Interviewer: The target is an SgcJ/EcaC family oxidoreductase, possibly just one domain of it: MSDASTQIEKLYRELLDFWNRQDVKGMASLFAMDGSIVGFDGSLMNGKIQMESEIGQIFAHHRTASYVGIIREIRLLRKDVALLRAVAGMVQKGENGKNRCI

The starting binder is an antibody Fv: VH: EVQLEESGPELVKPGASVKISCKASGYSITDYAINWLRQKPGQGLEWIGWVNPRNSDYNEKFKDKATLTADTSSSIVYMHLSSLTSDDNAVYFCTRGDLGTEDRYWGEGTLLTVSS VL: DILMTQTPLSLPVSLGDQASISCRSSQSLLSYSGNTYLEWYLQKPGQSPTLLIYKVSNRASGVPDRFSGSGSGTDFTLKISRVEAEDLGVYYCFQLTQMPLTFGAGTKLEVK

In silico complex, binder last:
Amino acid sequence: MSDASTQIEKLYRELLDFWNRQDVKGMASLFAMDGSIVGFDGSLMNGKIQMESEIGQIFAHHRTASYVGIIREIRLLRKDVALLRAVAGMVQKGENGKNRCI
Amino acid sequence: EVQLEESGPELVKPGASVKISCKASGYSITDYAINWLRQKPGQGLEWIGWVNPRNSDYNEKFKDKATLTADTSSSIVYMHLSSLTSDDNAVYFCTRGDLGTEDRYWGEGTLLTVSS
Amino acid sequence: DILMTQTPLSLPVSLGDQASISCRSSQSLLSYSGNTYLEWYLQKPGQSPTLLIYKVSNRASGVPDRFSGSGSGTDFTLKISRVEAEDLGVYYCFQLTQMPLTFGAGTKLEVK
């Protein structure tokens, strides 16, 4: 069907896989140098370098859980821009971690 | 309740390798990483790296010196130090923490003496 | 790497004195999540370090209220309002905001 939609889904699966394997460099490799992550509490990791450092700190010093995701929507906004919406849940606890990436 | 039990003192010759262990009890080592630090005589602390059964990462300074591994079945974490010199004389600590809380657990330290 | 600079490196006191230890980082320790992961440890001879203060100003359980931590950004202070014999040893500041983790060189608190 859509080659672009398949590529976007693959990126999301890679993101979850890197997180679940605690692969800091793999996680960061999916982001542009000026990419960002916004946490559910509104916190911001702005830029690849900060992202690597803060994700590394999380894996080194916090209890971490694995996540599974259900893709709700992939919408092509432009030729080279897409929106993916997903619901992610924790495998080990009932806490809801992430709902969006990218 | 949570305890980190390190292996005993090591006396080795230059050029040898050593494997220091840290046995964790009271929690699952799949849930929290173990961090390794060293403290040379009369000096401060240096971070070596972290490890759990899924992954590890290293301070660039130590990436050619130390290898960190974990064995889930025994709940033991290991640090292998290679090509030892007198510069490696130190006490080596394993630690586990949780930055959201005050939970901090330290091994008693493993004294490594590299003697010519 | 974030350089952690402690002053003074040696702090001779009389018991009952107030003591003040400074820790300065080469970069802000404020993470973008809003947490500042600056900790203070006390190490007595032959022992592992023990946590005194986490996230700048929170006392760990069992730590007397004569210990207080303060600061923000790059400048941090540990104060001991009335030094007791059990407080003697080497104090370290420790940053966990950014990998690699880094420590100050230590401040030896000792009797004059």

Which site are we discussing?

Designer: A helical stretch from Gln50 to His61, the residues following it through Thr64, and a neighboring patch from Asn20 to Val24. Binder residues carry H: or L: for the heavy or light chain, target residues have no prefix, and numbering is sequential along each chain. All structures and binding effects here are computed, not measured in a laboratory.

Interviewer: Each mutant is compared with the best design so far, the parent sequence. The starting parent has no reliable pose, so its contacts are unknown. Is L:S31T, in CDR-L1, predicted to weaken or strengthen its grip?

Designer: Neither, the predicted grip is essentially unchanged. Threonine keeps the hydroxyl and adds a methyl, but the pose stays unresolved and the parent stays.

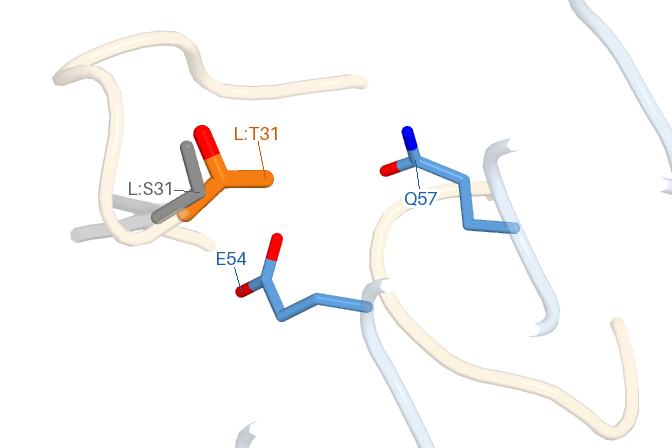
L:S31T near Glu54 and Gln57, with the old side chain gray, the new one orange and target residues blue. Each close-up shows one of several predicted models, with close polar atoms joined by dashes; the text follows the consensus of the predictions, so the two can differ.

Interviewer: Judge H:D31G+L:S33L, in CDR-H1 and CDR-L1. Does predicted binding drop?

Designer: Yes, it drops. One mutation removes a negative charge and the other makes a small polar residue greasy. With no trustworthy pose, neither can be singled out.

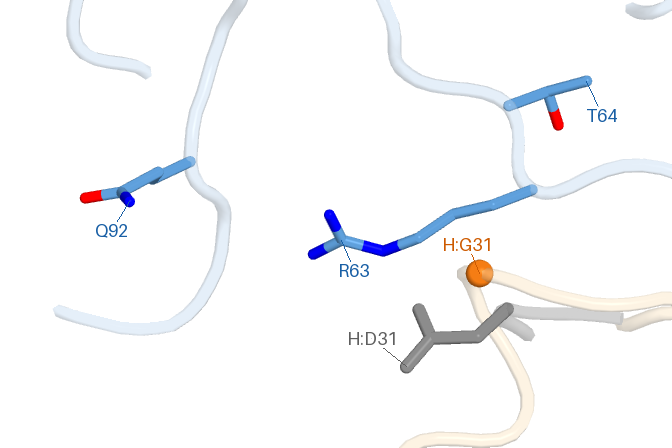
H:D31G with Arg63, Thr64 and Gln92.

Interviewer: Label L:Y32R, in CDR-L1, as a predicted gain, loss or neutral.

Designer: Loss. A long, positive side chain replaces an aromatic ring, and no dependable contacts emerge to explain the result.

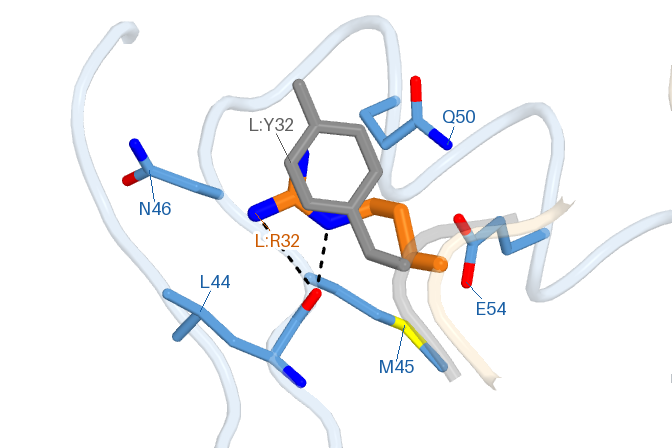
L:Y32R with Leu44, Met45, Gln50 and Glu54.

Interviewer: Does L:M99F, in CDR-L3, leave modelled binding unchanged?

Designer: No, it goes down. A rigid ring may be harder to accommodate than flexible methionine, though that is a guess while the placement is uncertain.

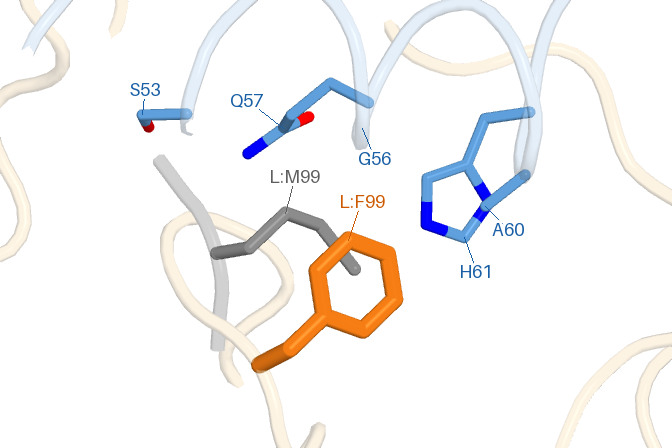
L:M99F with Gly56, Gln57, Ala60 and His61.

Interviewer: Does H:A33G, in CDR-H1, weaken or strengthen the computed grip?

Designer: It weakens it. Losing the methyl could cost packing or loosen the backbone, but there is no firm pose to check this against.

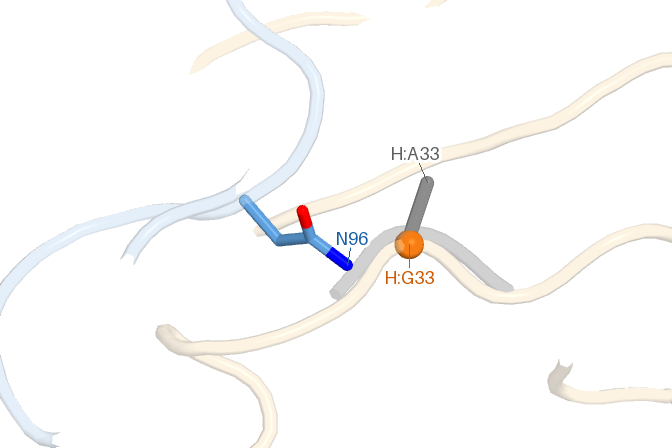
H:A33G with Asn96, the old binder laid onto the new pose.

Interviewer: Take L:Q98S, in CDR-L3. Does predicted binding fall?

Designer: No, it holds steady. The serine makes a hydrogen bond to Ser53 in the model, apparently too little to matter, and the mutation is not kept.

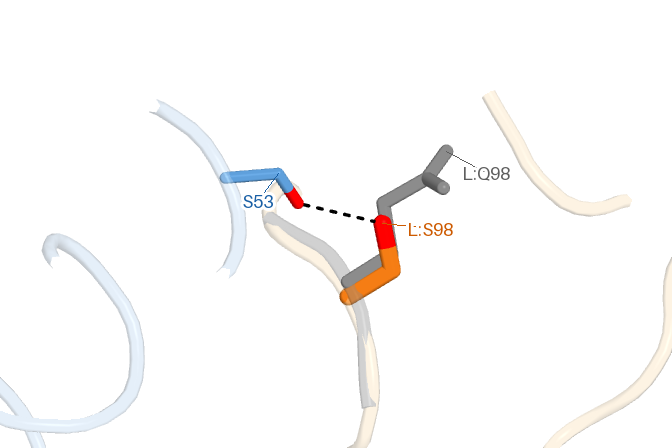
L:Q98S with Ser53.

Interviewer: Is L:S31R a gain, a loss or neutral in the predictions?

Designer: Neutral. Like threonine at this position, arginine leaves the pose unsettled, so neither extra bulk nor positive charge shows a benefit.

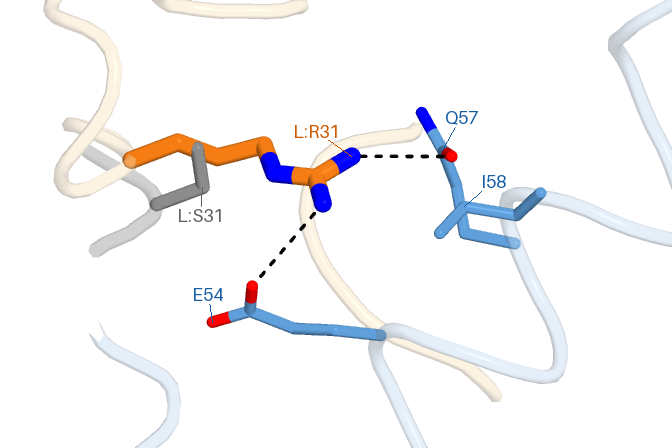
L:S31R with Glu54, Gln57 and Ile58.

Interviewer: Does L:S33T leave expected binding unchanged?

Designer: Yes, about unchanged. This conservative swap in CDR-L1 produces no reliable contacts.

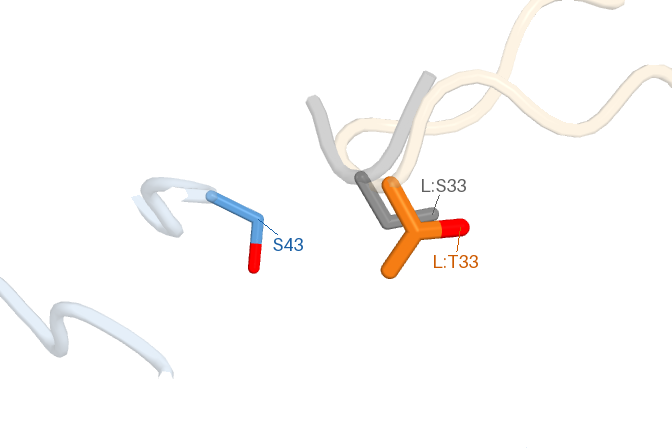
L:S33T with Ser43.

Interviewer: Would H:L99K, in CDR-H3, be predicted to loosen or tighten the grip?

Designer: Loosen it. Lysine is costlier to bury than leucine, which might matter, but the model cannot place this mutant with confidence.

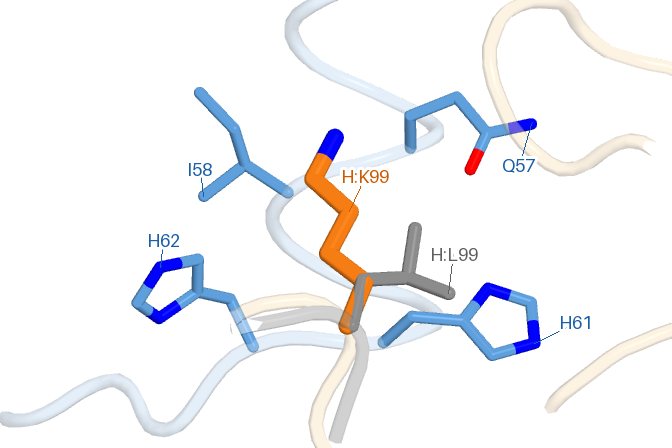
H:L99K with Gln57, Ile58, His61 and His62.

Interviewer: Judge L:T97I, in CDR-L3. Does computed binding drop?

Designer: Yes, it drops. Isoleucine keeps the branching and loses the hydroxyl. No clear interface explains the decline, and the starting sequence remains the parent.

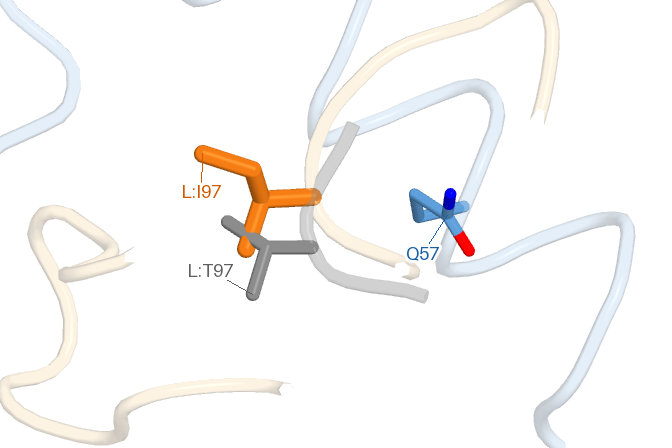
L:T97I with Gln57.

Interviewer: How would you label L:Y32S+L:Q98H for predicted binding: gain, loss or neutral?

Designer: Gain, and this becomes the parent sequence. There is now a credible pose, in which L:Ser32 hydrogen-bonds to Glu54 through both its side chain and its backbone, while L:His98 only grazes Ser53. A small hydroxyl donor suits a carboxylate, so the serine is a plausible cause, but neither mutation is tested alone.

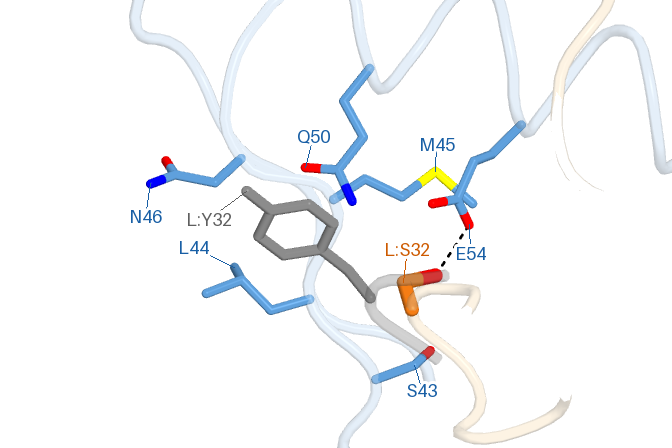
L:Y32S with Leu44, Met45, Gln50 and Glu54.

Interviewer: In this parent, H:Ala33 rests against Ala60, and H:Trp50 of CDR-H2 lies on Phe59 and Ala60. Does H:A33W+H:W50V leave predicted binding unchanged?

Designer: No, it goes down sharply, and the pose is no longer reliable. The large ring moves from one position to the other. That could crowd Ala60, strip the packing from Phe59, or both.

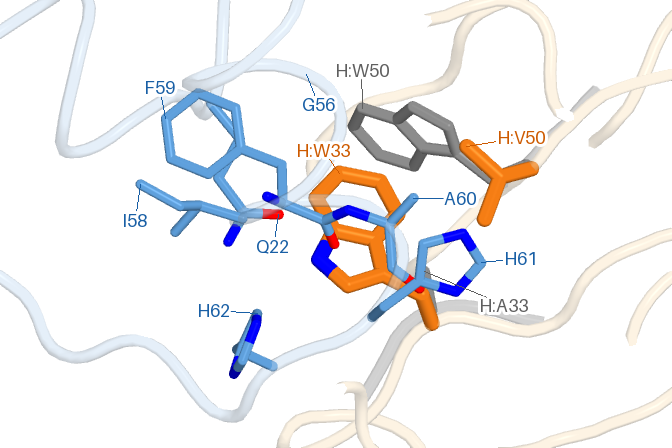
H:A33W+H:W50V laid onto the parent's pose, with Gln22, Phe59, Ala60 and His61.

Interviewer: What about H:A33I alone, at that same contact with Ala60? Is the modelled grip weaker or stronger?

Designer: Much weaker, and again the binder has no settled placement. Here H:Trp50 is intact, so enlarging position 33 is enough to do the damage. Since glycine also fared worse in the starting design, I infer a snug space that suits one methyl group.

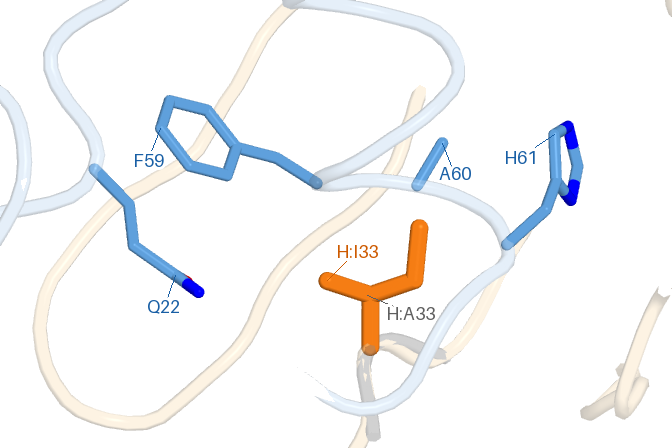
H:A33I laid onto the parent's pose, with Phe59, Ala60 and His61.

Interviewer: H:Asn52, in CDR-H2, hydrogen-bonds to Gln22. Judge H:N52Y: does predicted binding drop?

Designer: No, it climbs, and the mutation is carried forward. The tyrosine packs against Gln22 and Phe59 and hydrogen-bonds to Thr64 and the Phe59 backbone. Its longer reach seems to bridge the two parts of the site, with a ring for packing and a hydroxyl for polar partners.

Elsewhere, H:Asp31 gains a backbone-to-backbone hydrogen bond with Thr64, and H:Trp50 reaches Gln22 and Val24. In exchange, H:Arg54 comes off Gln22, H:Leu99 comes off Gln57, and L:Ser32 loses its backbone bond to Glu54.

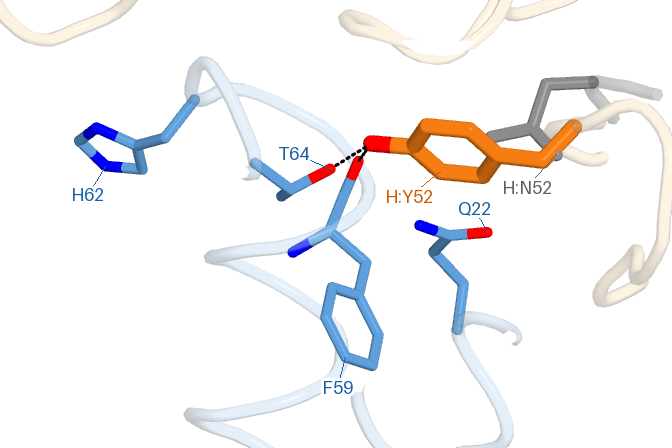
H:N52Y with Gln22, Phe59, His62 and Thr64.

Interviewer: H:Tyr32, in CDR-H1, packs against His62 and Arg63, and L:Ser32 still has its side-chain bond to Glu54. Label H:Y32W+L:S32D as a predicted gain, loss or neutral.

Designer: A large loss. The tryptophan keeps the same partners. The aspartate touches and hydrogen-bonds to Gln50, but puts a negative charge beside Glu54 where serine offered a donor. H:Thr30 gains a backbone bond to Gln22, while H:Trp50 loses Gln22 and L:Leu96 loses His61. Repulsion is a likely contributor, though the tryptophan may share the blame.

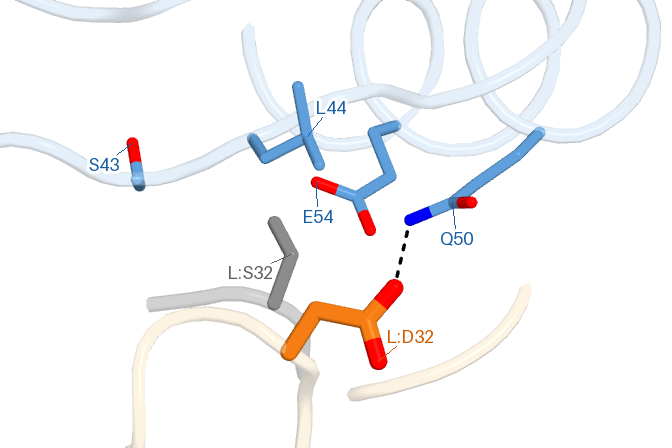
L:S32D with Ser43, Leu44, Gln50 and Glu54.

Interviewer: H:Asp98, in CDR-H3, only brushes His61, His62 and Arg63. Does H:D98Y leave computed binding unchanged?

Designer: No, it goes down steeply, and the pose becomes uncertain. Such light contacts don't explain so large an effect. The aspartate may support the loop's shape or complement Arg63 at a distance, or the ring may simply not fit.

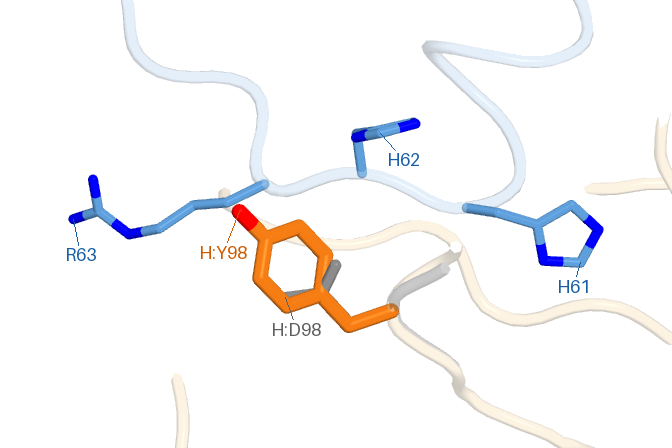
H:D98Y with His61, His62 and Arg63.

Interviewer: L:Leu101, in CDR-L3, leans on His61. Is L:L101T predicted to weaken or strengthen the grip?

Designer: Strengthen it, and this mutant becomes the parent sequence. Threonine hydrogen-bonds to His61, whose ring nitrogens can pair with a hydroxyl but not with leucine. H:Leu99 also gains packing on His62, and the L:Thr97 backbone bonds to Gln57. The smaller, polar side chain probably lets the loops settle better around the histidines.

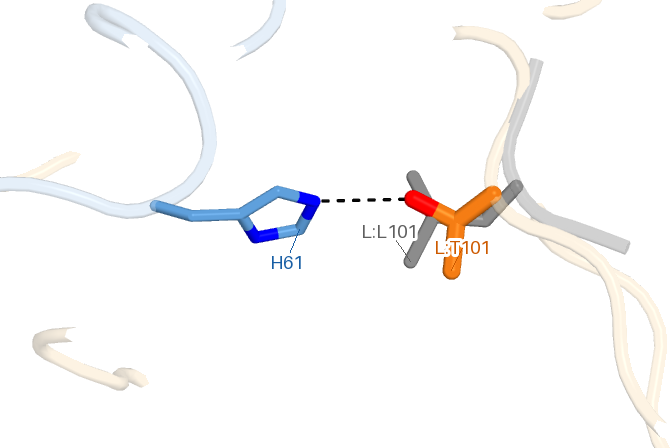
L:L101T with His61.

Interviewer: H:Tyr52 now packs on Gln22, Phe59 and Thr64, with hydrogen bonds to Thr64 and the Phe59 backbone. Judge the reversion H:Y52N: does predicted binding drop?

Designer: Yes, it drops, so the tyrosine stays. Asparagine is left with a hydrogen bond to Gln22. H:Arg54 moves from the like-charged Arg21 back to Gln22, and the backbones of L:Leu96 and L:His98 bond to Gln57, while L:Tyr37 loses its packing there. Those shifts apparently cannot replace the tyrosine's bridge, which is now favored in two backgrounds.

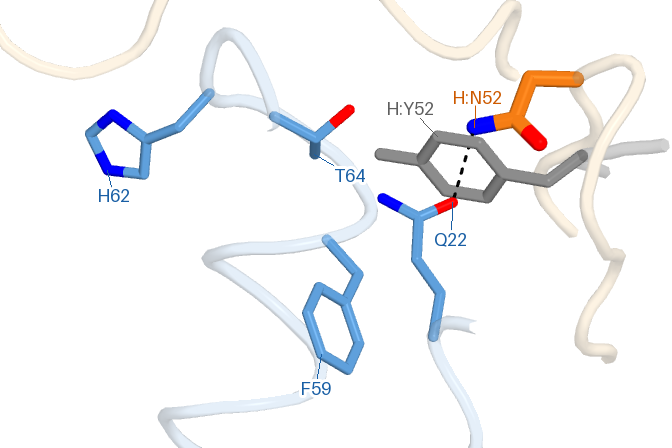
H:Y52N with Gln22, Phe59, His62 and Thr64.

Interviewer: Which design comes out best overall?

Designer: The one carrying H:N52Y+L:Y32S+L:Q98H+L:L101T. It is predicted to bind far better than the start, although confidence in its interface is only moderate.

Its sequence is: VH: EVQLEESGPELVKPGASVKISCKASGYSITDYAINWLRQKPGQGLEWIGWVYPRNSDYNEKFKDKATLTADTSSSIVYMHLSSLTSDDNAVYFCTRGDLGTEDRYWGEGTLLTVSS VL: DILMTQTPLSLPVSLGDQASISCRSSQSLLSSSGNTYLEWYLQKPGQSPTLLIYKVSNRASGVPDRFSGSGSGTDFTLKISRVEAEDLGVYYCFQLTHMPTTFGAGTKLEVK

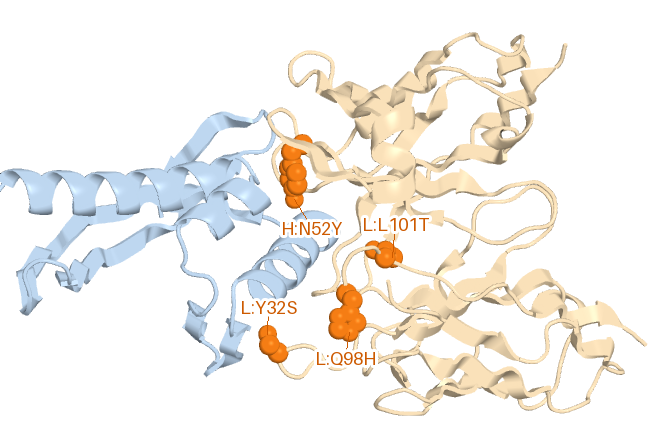
The whole final complex, with the target pale blue, the binder pale orange and side chains that differ from the start as orange spheres.

Interviewer: What does this target want from a binder?

Designer: The predictions favor close packing around Phe59 and Ala60, with a small alanine at H:33, a broad tryptophan at H:50, and a tyrosine at H:52 linking Gln22 to Thr64. H:Asn35 adds a hydrogen bond to the Ala60 backbone, and flexible L:Met99 lies across Gly56, Gln57 and Ala60.

At His61 they favor a small hydroxyl at L:101, flanked by the leucines at H:99 and L:96. Glu54 appears to suit a small neutral donor such as L:Ser32, though that evidence comes from paired mutations. In the final model, Arg63 forms a salt bridge with H:Asp31 and packs against H:Tyr32, while Gln57 meets L:Tyr37 and the L:Thr97 backbone.

The predictions argue most strongly against extra bulk at H:33 and tyrosine in place of H:Asp98. They also disfavor shortening H:Tyr52 to asparagine and, more tentatively, placing a negative charge beside Glu54.